# A nanobody against a mycobacterial DUF732 domain

The surface covered by this nanobody, on a DUF732 domain-containing protein from Mycobacterium, combined a helix bearing tyrosine and methionine, neighbouring strands, and loops that carried an arginine. Every structure and binding effect described here was predicted by computation, and none was measured.

Target sequence: MALLAIGYAPAPAAHADATENLLSAVAQARAGTSCGALRPNPVVDQVAAKINQSTQDYMEHRATQTPLYDPLTGLKILGYGGSKASLLQGASTSDADSIKALILQGYNKIPDCTFADIGANMQQNERTGYWLTAVVLAGP

Starting nanobody: QVQLVESGGGLVQPGRSLRLSCAASGYTGKIFKMAWYRQAPGKQRELVASIFKIGIPEYADSVKGRFTISRDNGKNTVYLQMNSLKPEDTAVYYCNVNDDDYWGQGTQVTVSS

Predicted complex (target, then binder):
Amino acid sequence: MALLAIGYAPAPAAHADATENLLSAVAQARAGTSCGALRPNPVVDQVAAKINQSTQDYMEHRATQTPLYDPLTGLKILGYGGSKASLLQGASTSDADSIKALILQGYNKIPDCTFADIGANMQQNERTGYWLTAVVLAGP
Amino acid sequence: QVQLVESGGGLVQPGRSLRLSCAASGYTGKIFKMAWYRQAPGKQRELVASIFKIGIPEYADSVKGRFTISRDNGKNTVYLQMNSLKPEDTAVYYCNVNDDDYWGQGTQVTVSS
């Protein structure tokens, strides 16, 4: 194999870029509402990532338990002080369409001004090529 | 008190189509995966197709390109569109939720001239 015959970006960098695009898309949708901006929050990010990974583990038969689906439990375990949370998810063979799917699913949640914080994660499943998106919205 | 009710089976000629449906009721948890299995006489039950809550489908090699799985998350209902049916598709078809060990009565599909 020539030195650069397989020269594509490592998966972690591609996931970080896609996650930043996801956050920007939600922020843009939120800006079109009467609500204040959502604050990115590292604890909420961790919950989104754990949920996204549990979905992949279930799909790949690495876990027999169904995926995590309640973001509030994970937030409380990690010390988030609020009591409100919502999970938004999307999937598609392209990262842009996976983000679009999540925005459409969240049409009632993104304009809910009681959410103050956001965490996000995008991952691509190597076997299927599907991009999986997860967003956690959280508030007091 | 989970109930799985399969319907849509029948006797058809090779090359024809059928559409199966299955409604899950009494399920109190989240449904992350719905699937269709089939069992022919004297054979083990085998996976035909599955679909995850997030919309990603998977198919057995023997049905790819002929069968399409879909679901309505709001109704906990899974569908199987079966096109270009062959005699080897003859079986009782069962739906399944989350790979749990609950099974309905199934619906008979018979493909014969």
């Amino acid at each position: 194999m020539a030195l650069l015959a397989i020269g594509y970006a490592p998966a972690p960098a591609a996931h970080a870029d896609a996650t930043e695009n996801l956050l920007s898309a939600v922020a843009q949708a939120r800006a079109g509402t009467s609500c204040g901006a959502l604050r990115p929050n590292p604890v909420v990010d961790q919950v989104a990532a754990k949920i996204n990974q549990s979905t992949q583990d279930y799909m790949e038969h690495r876990a027999t338990q169904t995926p995590l689906y309640d973001p509030l439990t994970g937030l409380k375990i990690l010390g988030y002080g609020g009591s409100k949370a919502s999970l938004l998810q999307g999937a598609s063979t392209s990262d842009a369409d996976s983000i679009k799917a999540l925005i459409l699913q969240g049409y009632n949640k993104i304009p809910d001004c009681t959410f103050a914080d956001i965490g996000a994660n995008m991952q691509q499943n190597e076997r299927t090529g599907y991009w999986l998106t997860a967003v956690v919205l959280a508030g007091p | 008190q989970v109930q799985l009710v399969e319907s849509g089976g029948g006797l058809v000629q090779p090359g024809r189509s059928l559409r199966l449906s299955c409604a899950a009721s009494g399920y109190t948890g989240k449904i992350f995966k719905m699937a269709w299995y089939r069992q022919a006489p004297g054979k083990q039950r085998e996976l035909v197709a599955s679909i995850f809550k997030i919309g990603i489908p998977e198919y057995a090699d023997s049905v790819k390109g002929r069968f399409t799985i879909s679901r309505d998350n709001g109704k906990n209902t899974v569908y199987l569109q079966m096109n270009s049916l062959k005699p080897e598709d003859t079986a009782v078809y069962y739906c399944n939720v989350n790979d749990d060990d609950y099974w309905g009565q199934g619906t008979q599909v018979t493909v014969s001239s």

Residues are numbered sequentially along each chain, without an antibody numbering scheme. Initially, CDR1 lay against target Tyr58, Thr66, Pro67 and Tyr69, and CDR3 also touched Thr66. CDR2 spanned the target's helix and strands, with binder Glu58 forming a salt bridge to target Arg127. Each step was compared with the parent, the best design up to that point.

## 1. K30R/P57K

K30R/P57K was predicted to improve binding and became the parent. In CDR1, Arg30 rested on target Tyr69 as lysine had, while Lys57 in CDR2, like the proline, only grazed target Tyr130. Binder Asn98 gained a backbone hydrogen bond to target Tyr58. Arginine's flat guanidinium may suit an aromatic ring, but the two contributions could not be separated.

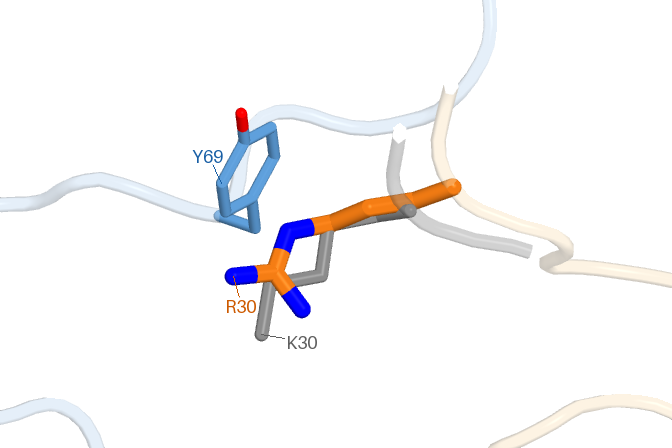
K30R beside target Tyr69, with the old side chain gray, the new one orange and target residues blue. In every panel, a dashed line is a polar contact in that particular model; the text goes by what most predictions agree on, which may be fewer bonds.

## 2. F52G/D99T

The predicted effect of F52G/D99T was strongly negative, and the parent stayed. No reliable pose emerged. Phe52 in CDR2 had covered target Tyr58 and Met59, whereas Asp99 in CDR3 had only brushed target Tyr58 and His61. Removing the hydrophobic ring seemed the likelier cause, though it was not tested alone.

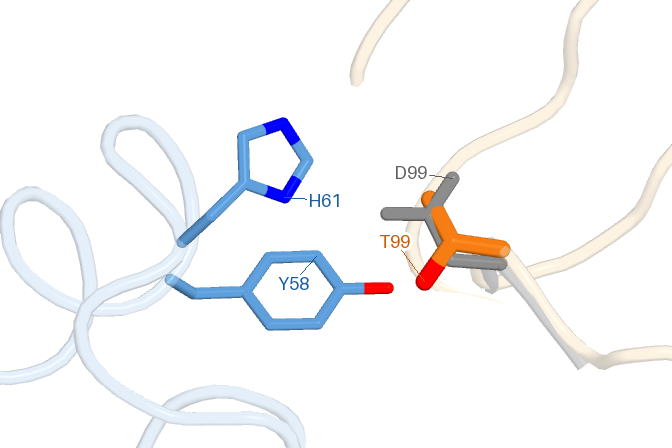
D99T overlaid on the parent's pose, with target Tyr58 and His61.

## 3. I56V/N98D

I56V/N98D was predicted to be tolerated, with no clear gain, and was not adopted. The shorter Val56 in CDR2 kept target Met59 and Tyr130 but no longer reached Ala91. Asp98 in CDR3 preserved asparagine's backbone hydrogen bond to target Tyr58 and its packing against Thr66, consistent with their similar shapes.

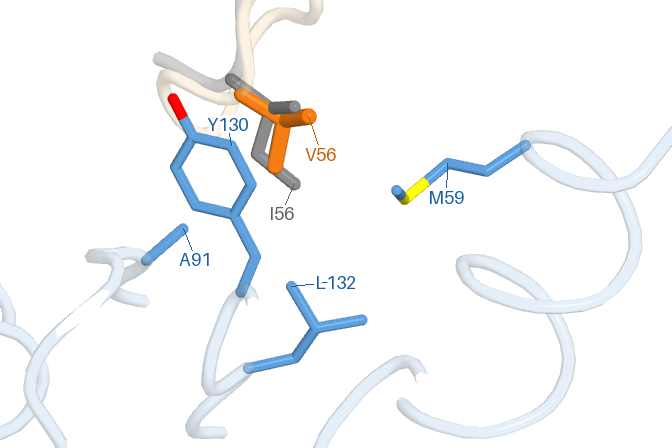
I56V among target Met59, Ala91, Tyr130 and Leu132.

## 4. G55S/D99G

With G55S/D99G, predicted affinity decreased, so the parent was kept. Ser55 in CDR2 lost glycine's faint contact with target Tyr130, and Gly99 skimmed target Tyr58 but no longer His61. Such marginal contacts explained little; exchanging glycines may instead have altered the loops' backbone preferences.

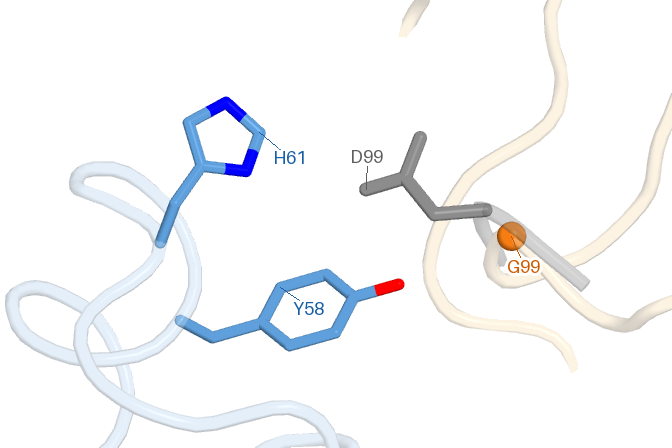
D99G near target Tyr58 and His61.

## 5. K33I/I54F

K33I/I54F was predicted to bind worse and was set aside. Ile33 in CDR1 still met target Tyr58, and Phe54 in CDR2 still met target Gln89 and Ala91. With the partners unchanged, the contacts offered no explanation. Losing lysine's charge near an aromatic ring, or fitting a bulkier residue against the strand, could have contributed.

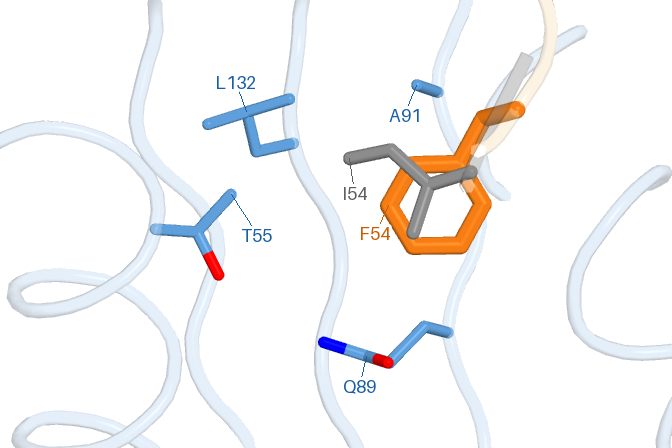
I54F with target Thr55, Gln89, Ala91 and Leu132.

## 6. F52L/N98D

F52L/N98D was predicted to be advantageous and replaced the parent. Leu52 kept target Met59 while giving up phenylalanine's contact with Tyr58. Asp98 remained against target Thr66, without the backbone hydrogen bond to Tyr58. The gain thus came with fewer contacts. Leucine might fit the methionine more comfortably, although neither substitution was isolated.

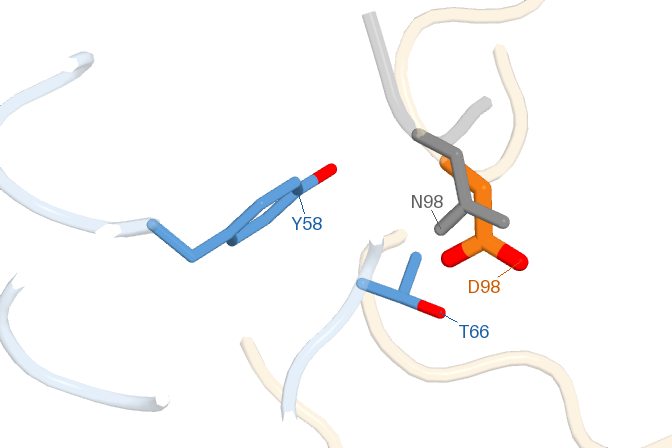
N98D beside target Tyr58 and Thr66.

## 7. I56Y/D98Q

I56Y/D98Q was predicted to be severely damaging and was discarded. Tyr56 kept target Met59 and Tyr130 but traded Ala91 for Thr128, while Gln98 hardly reached Thr66. Binder Leu52 also lost target Met59, and binder Asp99 lost a hydrogen bond it had made to target Tyr58 in the parent. The larger side chains may have pushed their neighbours out of place.

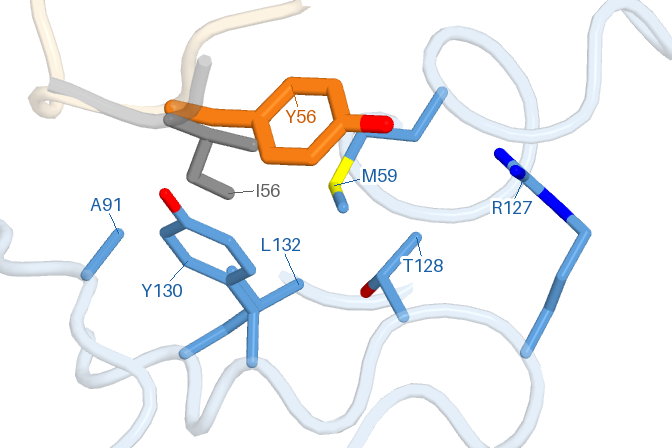
I56Y with target Met59, Ala91, Arg127, Thr128, Tyr130 and Leu132.

## 8. I56V

Predicted affinity increased with I56V alone, which was carried forward. As in step 3, valine retained target Met59 and Tyr130 and released Ala91. This time the benefit could be assigned to it, suggesting that a compact hydrophobic residue fitted better here. The earlier neutral result had involved another parent and a second substitution.

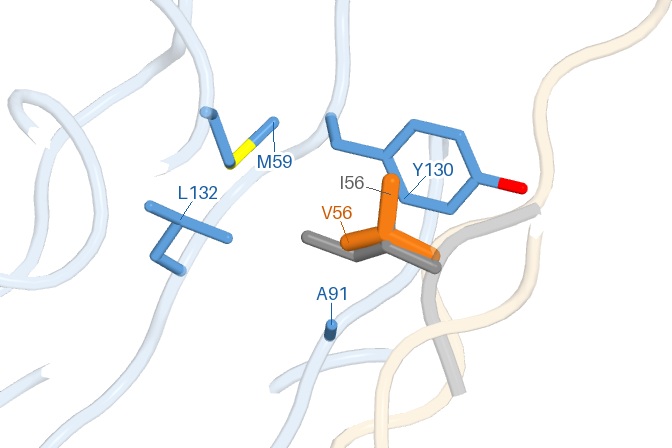
I56V facing target Met59, Ala91, Tyr130 and Leu132.

## 9. F32L

F32L was predicted to impair binding greatly, leaving the parent in place. Phe32 in CDR1 had bridged target Tyr58, Thr66 and Pro67; leucine touched Thr66 and Tyr69 instead. Binder Leu52 picked up target Tyr58, but binder Glu58 lost target Thr128 and binder Asp98 lost target Thr66. The broad ring apparently joined helix and loop in a way leucine could not.

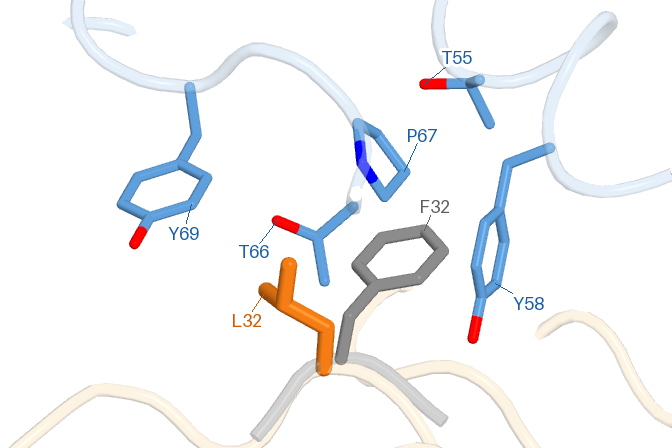
F32L with target Thr55, Tyr58, Thr66, Pro67 and Tyr69.

## 10. L52F/E58R

L52F/E58R was predicted to bind far worse and was not kept. Phe52 regained target Tyr58. In CDR2, Arg58 engaged target Met59 and paired with Glu60, but lost the packing on Thr128 and replaced the salt bridge to Arg127 with a nearby like charge. Binder Phe32 shifted from target Thr66 toward Thr55 and Met59, and binder Lys57 lost a backbone hydrogen bond to target Tyr130. Repulsion was plausible, though the restored ring may have shared responsibility.

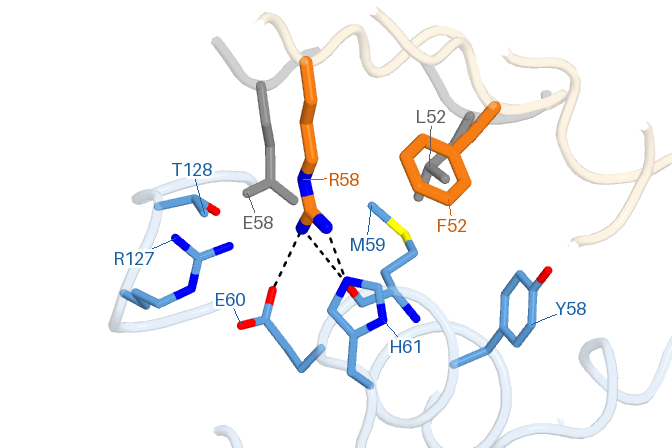
L52F/E58R with target Tyr58, Met59, Glu60, His61, Arg127 and Thr128.

## 11. L52A/I54R

For L52A/I54R the predicted effect was heavily negative, and the parent stood. The variant could not be placed with confidence. Leu52 had covered target Met59, and Ile54 had lain on target Gln89 and Ala91. Shrinking one hydrophobic side chain while making the other long and charged probably undermined CDR2's packing.

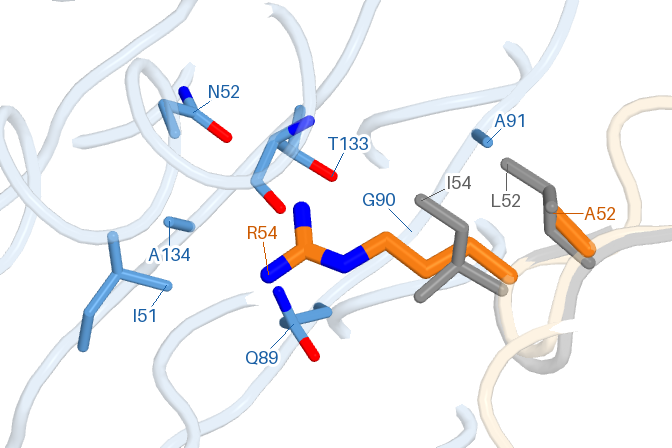
L52A/I54R laid onto the parent's pose, near target Ile51, Asn52, Gln89, Gly90 and Ala91.

## 12. K33L/V56I

K33L/V56I was predicted to impair binding and was dropped. Leu33 stayed against target Tyr58, while Ile56 added target Ala91 and Leu132 to valine's contacts. More packing brought no predicted benefit. Reversing step 8 might have explained the decline, so the cost of replacing Lys33 remained uncertain.

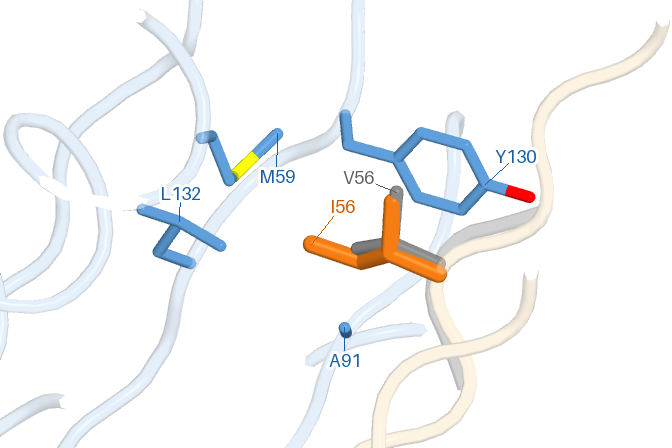
V56I among target Met59, Ala91, Tyr130 and Leu132.

## 13. I54F/D99L

Predicted affinity fell sharply with I54F/D99L, and the parent was retained. Phe54 reached target Thr55 as well as Gln89 and Ala91. Leu99 exchanged aspartate's hydrogen bond to target Tyr58 for packing against Tyr58, Thr64 and Gln65. The lost bond, crowding at the strand, or both may have outweighed the added contacts.

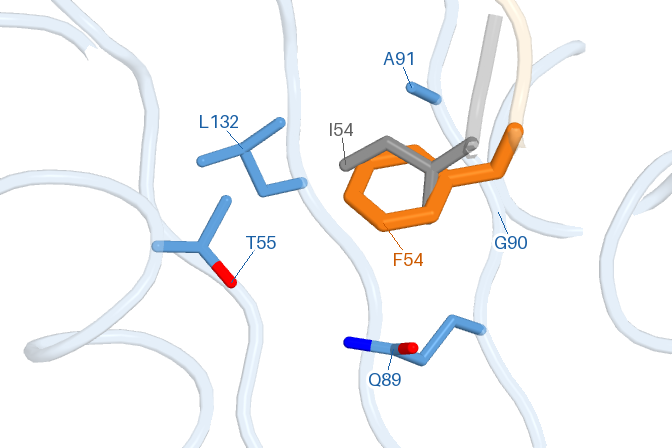
I54F with target Thr55, Gln89, Gly90, Ala91 and Leu132.

## 14. L52S

L52S was predicted to be damaging and was not adopted. Serine made no consistent contact where leucine had met target Met59, and binder Phe32 lost target Thr66. This single substitution suggested that position 52 needed enough hydrophobic bulk to reach the helix, in keeping with the glycine and alanine variants.

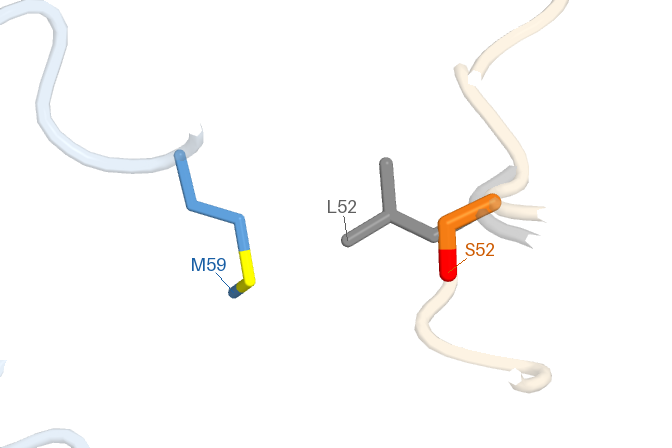
L52S opposite target Met59.

## 15. L52F/I54Y

L52F/I54Y was predicted to bind much worse, so the parent remained. Phe52 again added target Tyr58, Tyr54 added target Gly90, and binder Lys53 hydrogen-bonded to target Gln89. However, binder Phe32 moved from target Thr66 toward Thr55, Lys57 lost its bond to target Tyr130, and Glu58 left target Thr128. The echo of step 10 hinted that a ring at position 52 shifted this parent's pose.

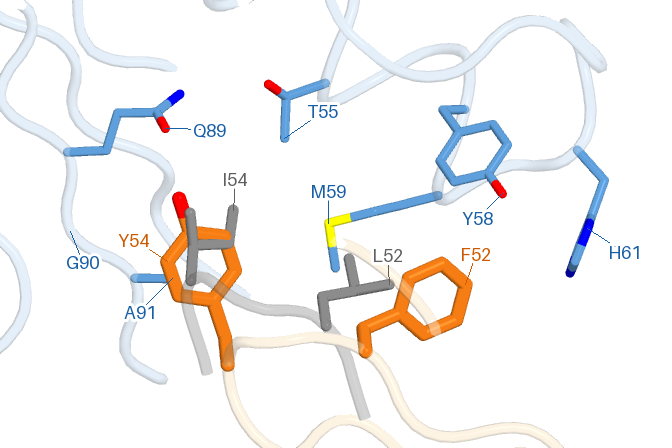
L52F/I54Y with target Thr55, Tyr58, Met59, His61, Gln89, Gly90 and Ala91.

## 16. G55L

G55L lowered predicted affinity and was not carried forward. Leucine, like glycine, scarcely touched target Tyr130, while binder Val56 lost target Met59. The side chain gained nothing and perhaps disturbed a loop shape that glycine allowed, as serine may have done in step 4.

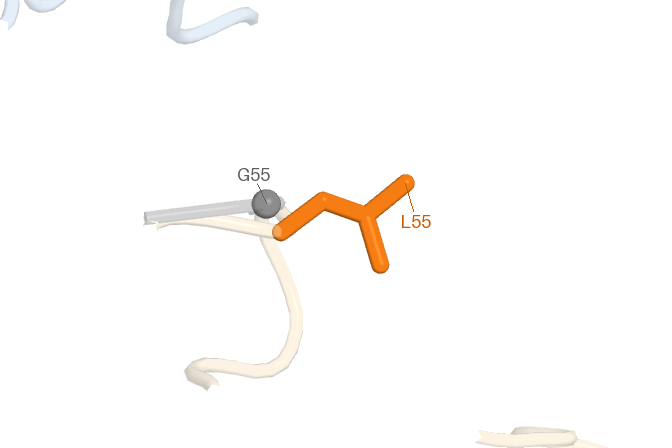
G55L, with no target residue close enough to be drawn.

## The resulting design and what the target favors

The best design came from step 8 and carried K30R/F52L/I56V/P57K/N98D. It was predicted to bind far better than the starting nanobody, with a confidently modelled interface.

Final nanobody: QVQLVESGGGLVQPGRSLRLSCAASGYTGRIFKMAWYRQAPGKQRELVASILKIGVKEYADSVKGRFTISRDNGKNTVYLQMNSLKPEDTAVYYCNVDDDDYWGQGTQVTVSS

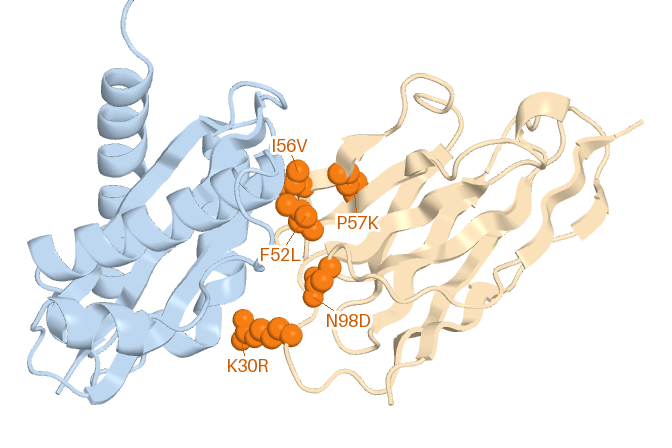
The final complex, with the target pale blue, the binder pale orange and side chains that differ from the start as orange spheres.

The predictions favored an aromatic Phe32 across target Tyr58, Thr66 and Pro67, and moderately sized aliphatic residues in CDR2: Leu52 on target Met59, Val56 against Met59 and Tyr130, and Ile54 on Gln89 and Ala91. Gly55 was best left without a side chain.

Around this core, the preferred design placed Arg30 on target Tyr69, Lys33 on target Tyr58, and an acidic Glu58 opposite target Arg127. Lys57 made a backbone hydrogen bond to target Tyr130, while Asp98 and Asp99 hydrogen-bonded to target Tyr58, the former through the backbone. These preferences, like that for Ile54, rested on paired substitutions and were less certain.

The predictions argued against shrinking Phe32, putting a tiny residue at position 52, or enlarging position 55. More tentatively, they disfavored aromatic rings at binder positions 52, 54 and 56 and a positive charge facing target Arg127. Side chains of fitting size generally did better than those that simply touched more of the target.